Reading a Nanobody Interface on a DUF1934 Domain-Containing Protein, One Substitution at a Time

The target is a DUF1934 domain-containing protein from Bacillota; the sequence shown may be one domain of it.

Target sequence: MLMISGDSMKKHIVVKQKHLYTGERNLMFEGKAFFSNTDGCIRLSYTEGHSDTQVSVEAGEDELRITRDGEIITRLSFRHQLETTGSLLSEFGTIDIGVFTHKYIKKENIIAIEYDILSGGEVTDGYRILWIIKEEQA

Starting nanobody, numbered sequentially along the chain: EVQLVESGGGLVQAGESLRLSCAASGSTFSLYMLGWYRQPPGKQREGVAAIILGVFDMYAESVKGRFAISKANAKNTVYLQMNSLRPEDTAVYYCKVGNETSAYWGQGTQVTVSS

Predicted starting complex, target first:
């Protein structure tokens, strides 16, 4: 229902990931995504690959939330310079995921997060994810 | 295309240990999901252990404390250390490597635990 209250459309996006500690780079998605921007919250929705992994991003002023709904369901939130607790659901059960966000940047055409994943309070991995939102043609 | 080859199965006595290996070839080793599954005689395939998102080790309740999953990224290999084996652990064990879009399975390796 919330998507009905705003201007909702499809836009071409590019989603890139960089592993902070190995430097490995991946193209996570490129294609059409549902897009809205209402009351300062950018929302993106898209399906990755030909599997049915559904990604939902809500990028607010102070917090970005991601749900990735595939074989594994993850729900993470990101707050600039803060630790948050997300969740991972699999056929093996549910666990909490610690996340520390180094950087959250939100602009009209670019959303970026840089964060560490924590296990037992220790950094185990880290990523940068960049959403590039392409302008529609004039 | 990822190809997976399991090894390390065999016949052992209850209480003994085995270590299974699963080597991946043909593609970059995925960190999304690395797992071991088993199919006991006359039963459906069931999850045993997984490393999820490269860092979260998860186990079926029946094997917690006895089995340990690990990986060697440089060798594109995932391992299952099975300690204190019981006859009910008898099964064909399958390796699974999944990215967000695809899953790949090995051919399976038989583990038989005699009482």
């Amino acid at each position: 229902m919330l998507m009905i209250s705003g201007d909702s459309m499809k836009k071409h996006i590019v989603v890139k990931q960089k592993h902070l500690y190995t430097g490995e780079r991946n193209l996570m998605f490129e294609g059409k995504a549902f897009f809205s921007n209402t009351d300062g919250c950018i929302r993106l929705s898209y399906t990755e690959g030909h599997s049915d992994t559904q990604v939902s991003v809500e990028a607010g002023e102070d917090e970005l939330r991601i749900t990735r709904d595939g074989e594994i369901i993850t729900r993470l939130s990101f707050r600039h310079q803060l630790e948050t607790t997300g969740s991972l659901l699999s056929e093996f059960g549910t666990i909490d995921i610690g996340v520390f966000t180094h950087k959250y940047i939100k602009k009209e055409n670019i959303i970026a997060i840089e964060y560490d994943i924590l296990s037992g309070g220790e950094v185990t991995d880290g990523y940068r994810i960049l959403w590039i939102i392409k302008e529609e043609q004039a | 295309e990822v190809q997976l080859v399991e090894s390390g199965g065999g016949l052992v006595q209850a209480g003994e240990s085995l270590r299974l290996s699963c080597a991946a070839s043909g593609s970059t080793f995925s960190l999304y999901m690395l797992g071991w599954y088993r199919q006991p005689p006359g039963k459906q395939r069931e999850g045993v252990a997984a490393i999820i998102l490269g860092v979260f080790d998860m186990y079926a309740e029946s094997v917690k404390g006895r089995f340990a999953i690990s990986k060697a990224n440089a060798k594109n290999t995932v391992y299952l250390q099975m300690n204190s084996l019981r006859p009910e652990d008898t099964a064909v064990y399958y390796c699974k490597v999944g990215n967000e879009t695809s899953a790949y399975w090995g051919q399976g390796t038989q583990v038989t635990v005699s009482s």

Every structure and every binding outcome below was computed from predicted interfaces; none has been measured.

1. Round 1 made two substitutions in the starting nanobody: Y59F in CDR2 and T101S in CDR3. The pair is predicted to leave binding about the same, so the starting design remained the baseline. Binder residue 59 only grazed the target's F92, with or without its hydroxyl. Binder T101 had rested against the target's S51, while S101 made just light contact with H50 and S51. Both changes were small trims at lightly engaged positions, which probably explains why so little changed.

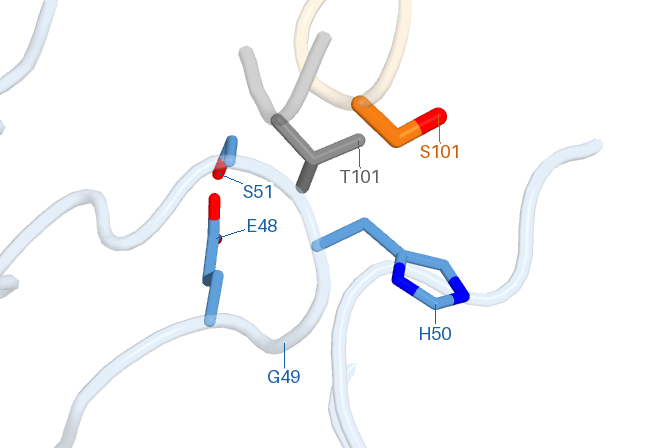
Binder substitution T101S, with the old side chain in gray, the new one in orange and target residues E48, G49, H50 and S51 in blue. Each close-up shows one of several predicted models, with close polar atoms joined by dashes; the discussion ignores those that don't recur across predictions.

2. Round 2 combined L53Y in CDR2 with G98M and T101L in CDR3. This version outperforms the baseline in silico and was carried forward with all three substitutions. Binder L53 had sat on the target's L88; Y53 reached I97, I117 and D125 instead. G98 had no lasting contact, whereas M98 covered I72. Position 101 moved from S51 to N26 and M28. The likely reason is that larger side chains buried more of the target's surface, but the three changes came together and none can be credited alone.

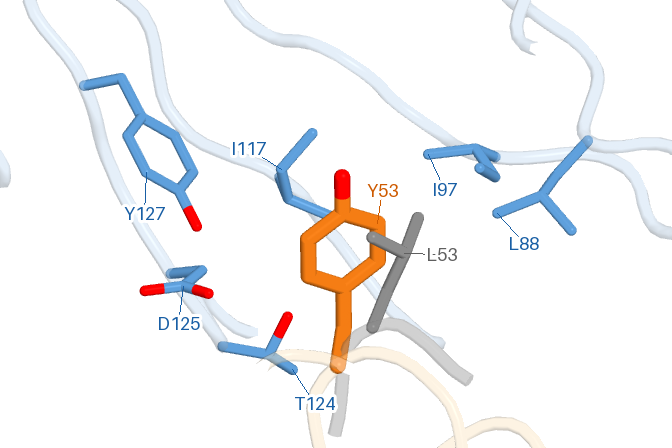
Binder substitution L53Y near target residues L88, I97, I117, T124, D125 and Y127.

3. Round 3 tested Y53M in CDR2 alongside M98W and E100Y in CDR3. Predicted affinity falls sharply, and the baseline stayed as it was. M53 kept I117 and regained L88, but lost I97 and D125. W98 left I72 for S51. E100 had hydrogen-bonded to the target's Q17; Y100 still lay against Q17 and added M28, without that hydrogen bond. One plausible reading is that the new contacts did not make up for the lost polar and aromatic ones, though the round can't say which substitution cost most.

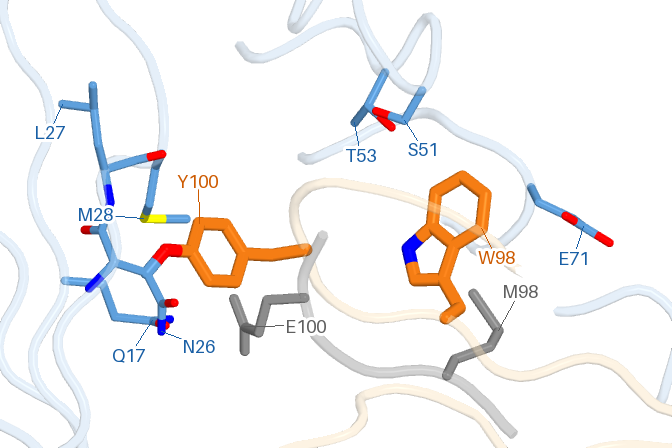
Binder substitutions M98W and E100Y near target residues Q17, N26, L27, M28, S51, T53 and E71.

4. Round 4 paired S30Q in CDR1 with K96E in CDR3. The result is less likely to bind, by the model, so the baseline was kept. S30 had touched H19 and hydrogen-bonded to T22, with a further hydrogen bond from its backbone to E24. Q30 kept only the H19 contact. At position 96, a lysine that formed a salt bridge with the target's E71 became a glutamate facing it. Like charges repel, so K96E probably contributed to the loss, but S30Q may have done so too.

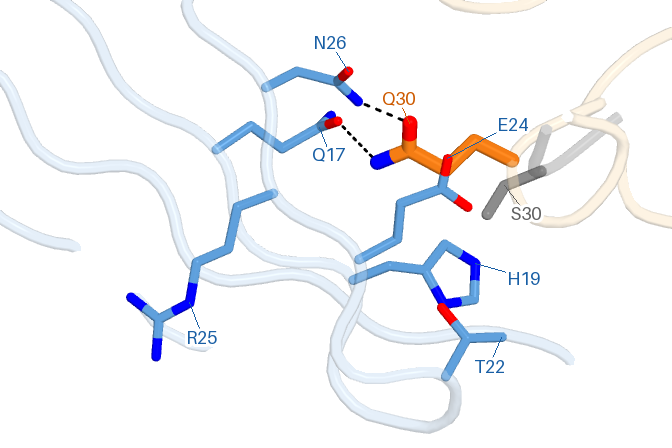
Binder substitution S30Q near target residues Q17, H19, T22, E24, R25 and N26.

5. Round 5 introduced Y32K in CDR1, M58K in CDR2 and E100G in CDR3. It is expected to be a weaker binder than the baseline, which was retained. Y32 had only skimmed I72 and Y127; K32 came close to the target's R68, another positive charge. K58 held on to F92 and I95 but gave up G93. G100 had no side chain with which to keep the hydrogen bond to Q17. Unfavorable charge and a missing polar partner both fit the result, and the round doesn't separate them.

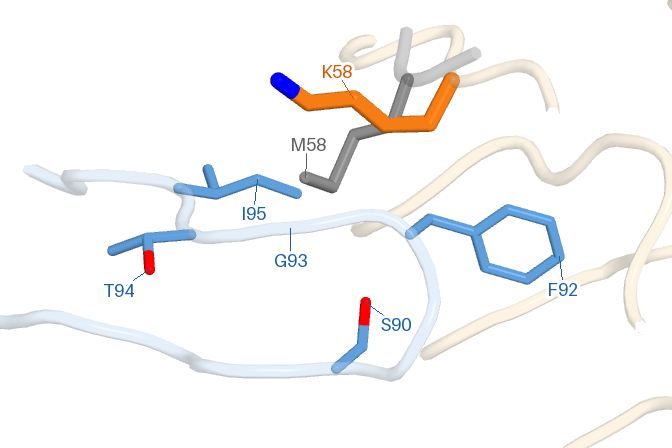
Binder substitution M58K near target residues S90, F92, G93, T94 and I95.

6. Round 6 brought in F29Y and Y32W, both in CDR1, and V55I in CDR2. The combination underperforms the baseline in silico and was set aside. The direct contacts don't show why. Y29 stayed at the edge of E24 as F29 had, W32 gained a firmer hold on I72, and I55 kept V55's contacts with S119 and T124. The visible losses were elsewhere in the binder: Y37 no longer hydrogen-bonded to E91, and Y53 lost D125. Perhaps the added bulk disturbed those neighbors, but that is only a guess.

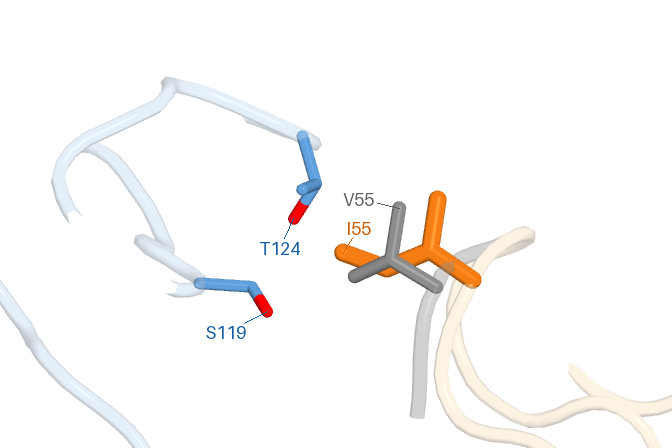
Binder substitution V55I near target residues S119 and T124.

7. Round 7 made T28K in CDR1, F56M in CDR2 and M98K in CDR3. Binding is predicted to diminish, and the baseline was unchanged. On paper, K98 looks attractive: it stayed on I72 and formed a salt bridge with the target's E71. K28 did no more than T28 had, at the margin of E24. M56 kept F56's contacts with I95 and S119, though without an aromatic ring. The backbone hydrogen bond from G47 to E91 disappeared. These contacts don't clearly account for the drop; they do show that an added salt bridge need not bring a predicted gain.

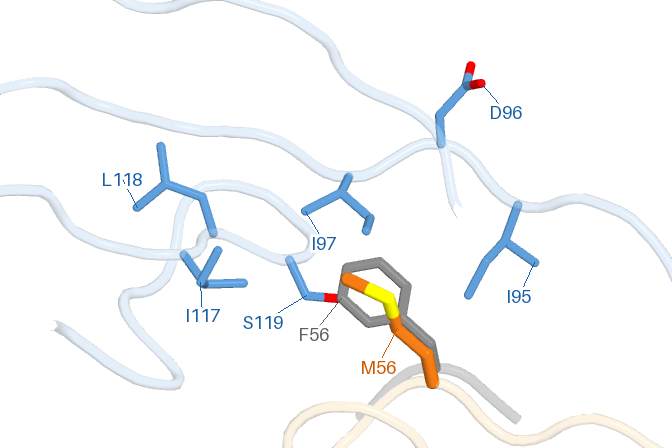
Binder substitution F56M near target residues I95, D96, I97, I117, L118 and S119.

8. Round 8 tried F29K in CDR1 with Y53K in CDR2. By the model, this version is much less likely to bind, so the baseline stood. K29 merely brushed T22 and E24. The larger change was at position 53, where Y53 had covered I97, I117 and D125, and K53 retained only slight contact with D125 and Y127. A charged, flexible lysine is a poor replacement for an aromatic ring over isoleucines, even with an aspartate nearby, and that probably explains much of the loss. F29K was present too, so its share is unknown.

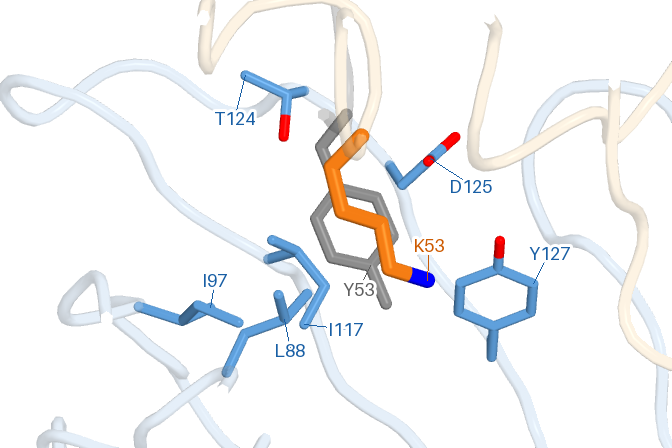
Binder substitution Y53K near target residues L88, I97, I117, T124, D125 and Y127.

9. Round 9 joined Y32H in CDR1 to L101F in CDR3. Predicted affinity falls, and neither substitution was kept. This happened although F101 made more contacts than L101, adding L27 and H50 to N26 and M28. H32 had only a faint contact with Y127. Meanwhile, Y53 shifted onto L88 and gave up I117 and D125. The gain at position 101 may have been offset by that loss, a reminder that a contact count at one residue doesn't describe the whole interface.

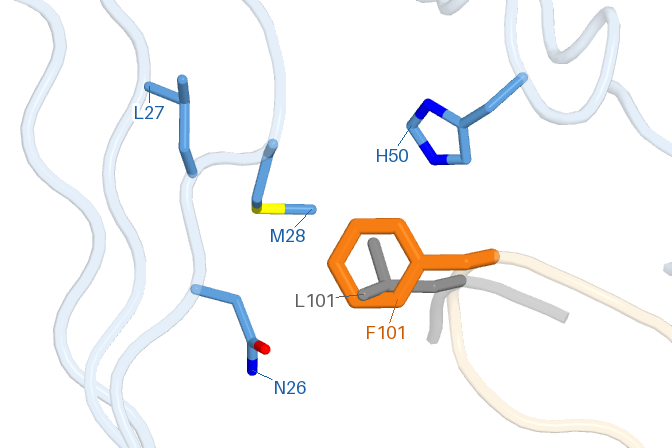
Binder substitution L101F near target residues N26, L27, M28 and H50.

10. Round 10 consisted of F29L in CDR1 and I52Q in CDR2. It is expected to be a far weaker binder, and the baseline remained in place. L29 settled against the target's N26, a new contact. Q52 kept L88 but lost I95, while L101 lost M28. The target is greasy around position 52, and a polar glutamine is costly to bury there, which is a reasonable explanation for the drop. Since F29L came along with it, the inference is not proof.

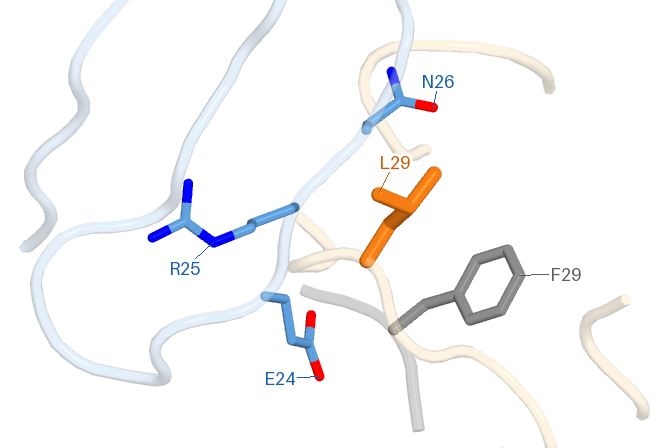
Binder substitution F29L near target residues E24, R25 and N26.

11. Round 11 put F29R in CDR1, Y53G in CDR2 and L101A in CDR3. The model predicts a severe loss of binding, and the baseline carried on unchanged. R29 gained a contact with E24. G53, however, had only a trace of contact with D125, having lost I97 and I117, and A101 dropped N26 and M28 for a light touch on H50 and S51. Two large side chains had been cut away, so lost hydrophobic burial is the probable cause, without a way to divide it between them.

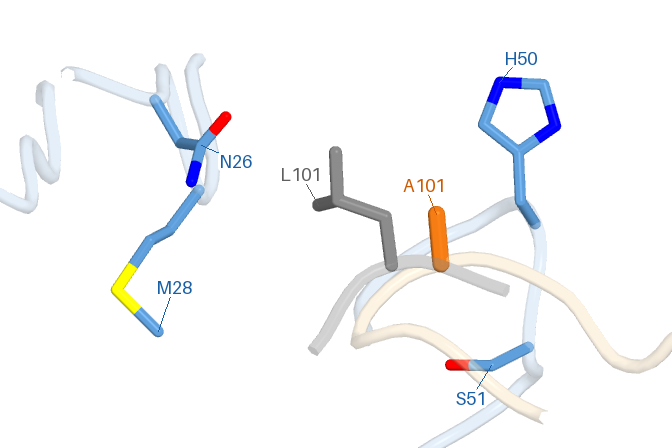
Binder substitution L101A near target residues N26, M28, H50 and S51.

12. Round 12 tested Y32R in CDR1 and K96N in CDR3. The pair is predicted to diminish binding, and the baseline was held. R32 gained a firmer contact with I72 but came close to the target's R68. N96 made no lasting contact, so the salt bridge between K96 and E71 was gone. Y37 also lost its contacts with E91. Both substitutions worsened the charge pairing, one by repulsion and one by removing an attraction, and either could lie behind the result.

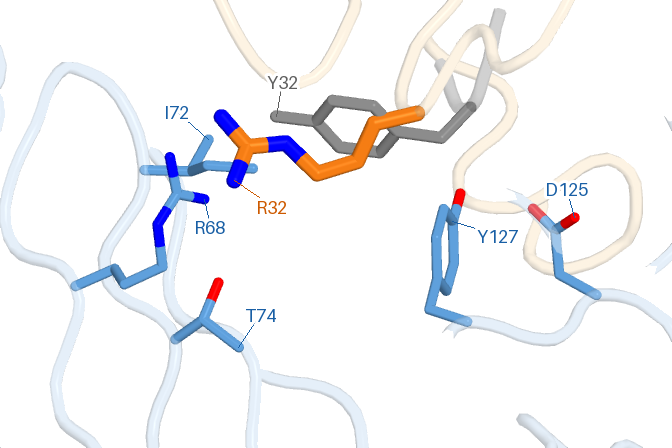
Binder substitution Y32R near target residues R68, I72, T74, D125 and Y127.

13. Round 13 changed F56L in CDR2 and E100S and L101G in CDR3. This design underperforms in silico, and the baseline was not replaced. L56 exchanged S119 for I97 while keeping I95. S100 lost Q17 but formed a hydrogen bond to the backbone of M28. G101 could offer only a backbone-to-backbone hydrogen bond with H50, in place of L101's contacts with N26 and M28. The missing leucine side chain is a likely contributor, although F56L and E100S can't be excluded.

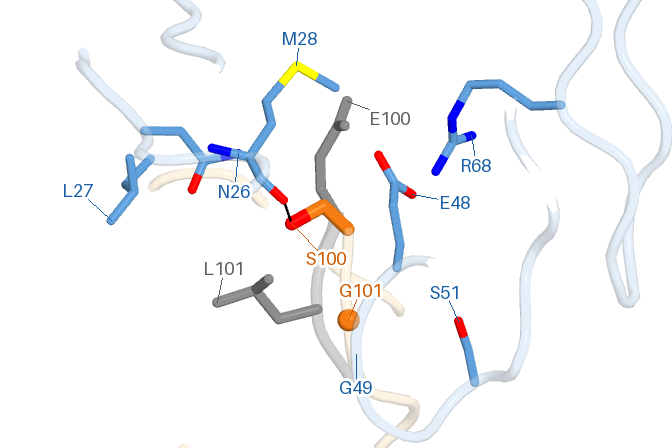
Binder substitutions E100S and L101G near target residues N26, L27, M28, E48, G49, S51 and R68.

14. Round 14 coupled I52F in CDR2 with E100N in CDR3. Binding is predicted to improve, and both substitutions joined the baseline. F52 kept I52's contacts with L88 and I95 and added I72 and S90. N100 kept the hydrogen bond to Q17, touched M28, and gained a hydrogen bond from its backbone to R68. A larger aromatic side chain on a greasy patch, plus a neutral polar group that still met Q17, fits the gain. How much each contributed is not known.

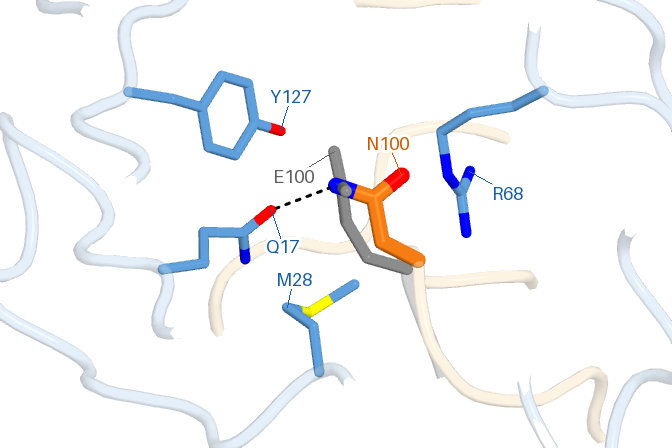
Binder substitution E100N near target residues Q17, M28, R68 and Y127.

15. Round 15 placed M58Q in CDR2 and S102H in CDR3. The new version is expected to be a stronger binder, and it became the baseline. Q58 kept F92 and I95 but let go of G93, so its contacts alone don't explain an improvement. S102 had no lasting contact, whereas H102 lay against the target's H50. The additional contact from the larger ring is the simplest explanation, but M58Q may have helped in ways the contacts don't show.

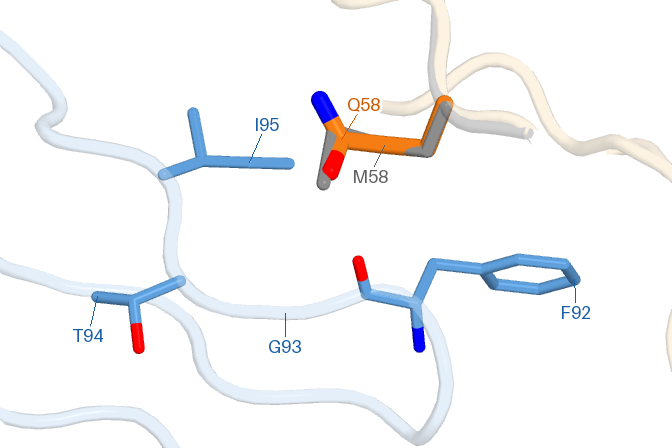
Binder substitution M58Q near target residues F92, G93, T94 and I95.

16. Round 16 applied S30K in CDR1, Y53F in CDR2 and H102D in CDR3. The trio is less likely to bind, by the model, and the baseline was left intact. K30 stayed on H19, added D125, and hydrogen-bonded to E24 through its backbone. F53 kept I117 and D125 but lost I97. D102 gained a hydrogen bond to H50. With contacts both won and lost, the cause is unclear; the missing tyrosine hydroxyl is one candidate among several.

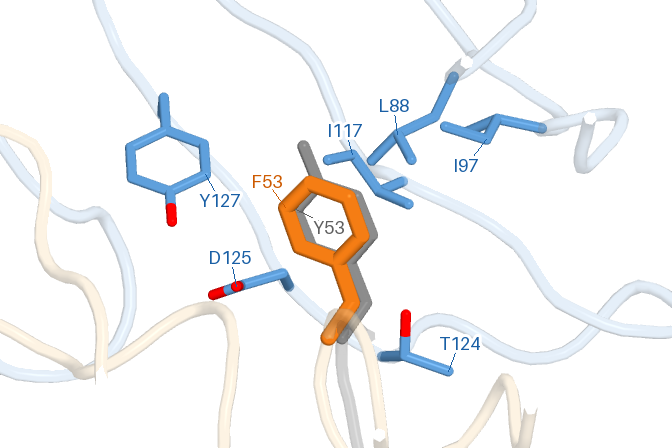
Binder substitution Y53F near target residues L88, I97, I117, T124, D125 and Y127.

The overall best is therefore the Round 15 design, which is predicted to bind far better than the starting nanobody. It carries I52F, L53Y, M58Q, G98M, E100N, T101L and S102H.

Best design: EVQLVESGGGLVQAGESLRLSCAASGSTFSLYMLGWYRQPPGKQREGVAAIFYGVFDQYAESVKGRFAISKANAKNTVYLQMNSLRPEDTAVYYCKVMNNLHAYWGQGTQVTVSS

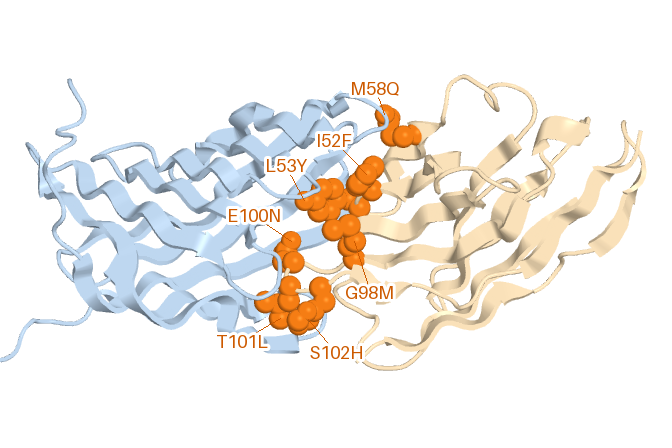
The whole final complex, with the target in pale blue, the nanobody in pale orange and the side chains that differ from the start as orange spheres.

What this target wants from a binder

The predictions favor a broad hydrophobic center with well-placed polar contacts around it. Substitutions always came in groups, so each lesson below is a tendency, not an isolated effect.

In CDR2, positions 52, 53 and 56 carry the center, over target residues including L88, I95, I97 and I117. Aromatic side chains are favored: F52, Y53 and F56. Designs with glutamine at 52, or with methionine, lysine, glycine or phenylalanine at 53, all fared worse, as did those with methionine or leucine at 56. Position 58, beside F92 and I95, accepted glutamine, while the design with lysine there lost ground.

In CDR3, K96 suits the acidic E71; glutamate and asparagine both appeared in weaker designs. M98 covers I72, and neither tryptophan nor lysine came with a gain. N100 offers a neutral polar partner for Q17. At 101, leucine fits N26 and M28: designs with alanine or glycine lost, and so did one with the larger phenylalanine. H102 adds contact with H50.

In CDR1, S30 is best left small and polar near H19 and E24. Y32 makes little contact, yet every design that replaced it fell behind; positive charge there sits badly near R68.

Above all, the predictions advise against stripping large side chains from the center, burying charge or unmatched polarity there, and placing like charges face to face. They also caution that one extra contact or salt bridge is no guarantee of a stronger predicted binder.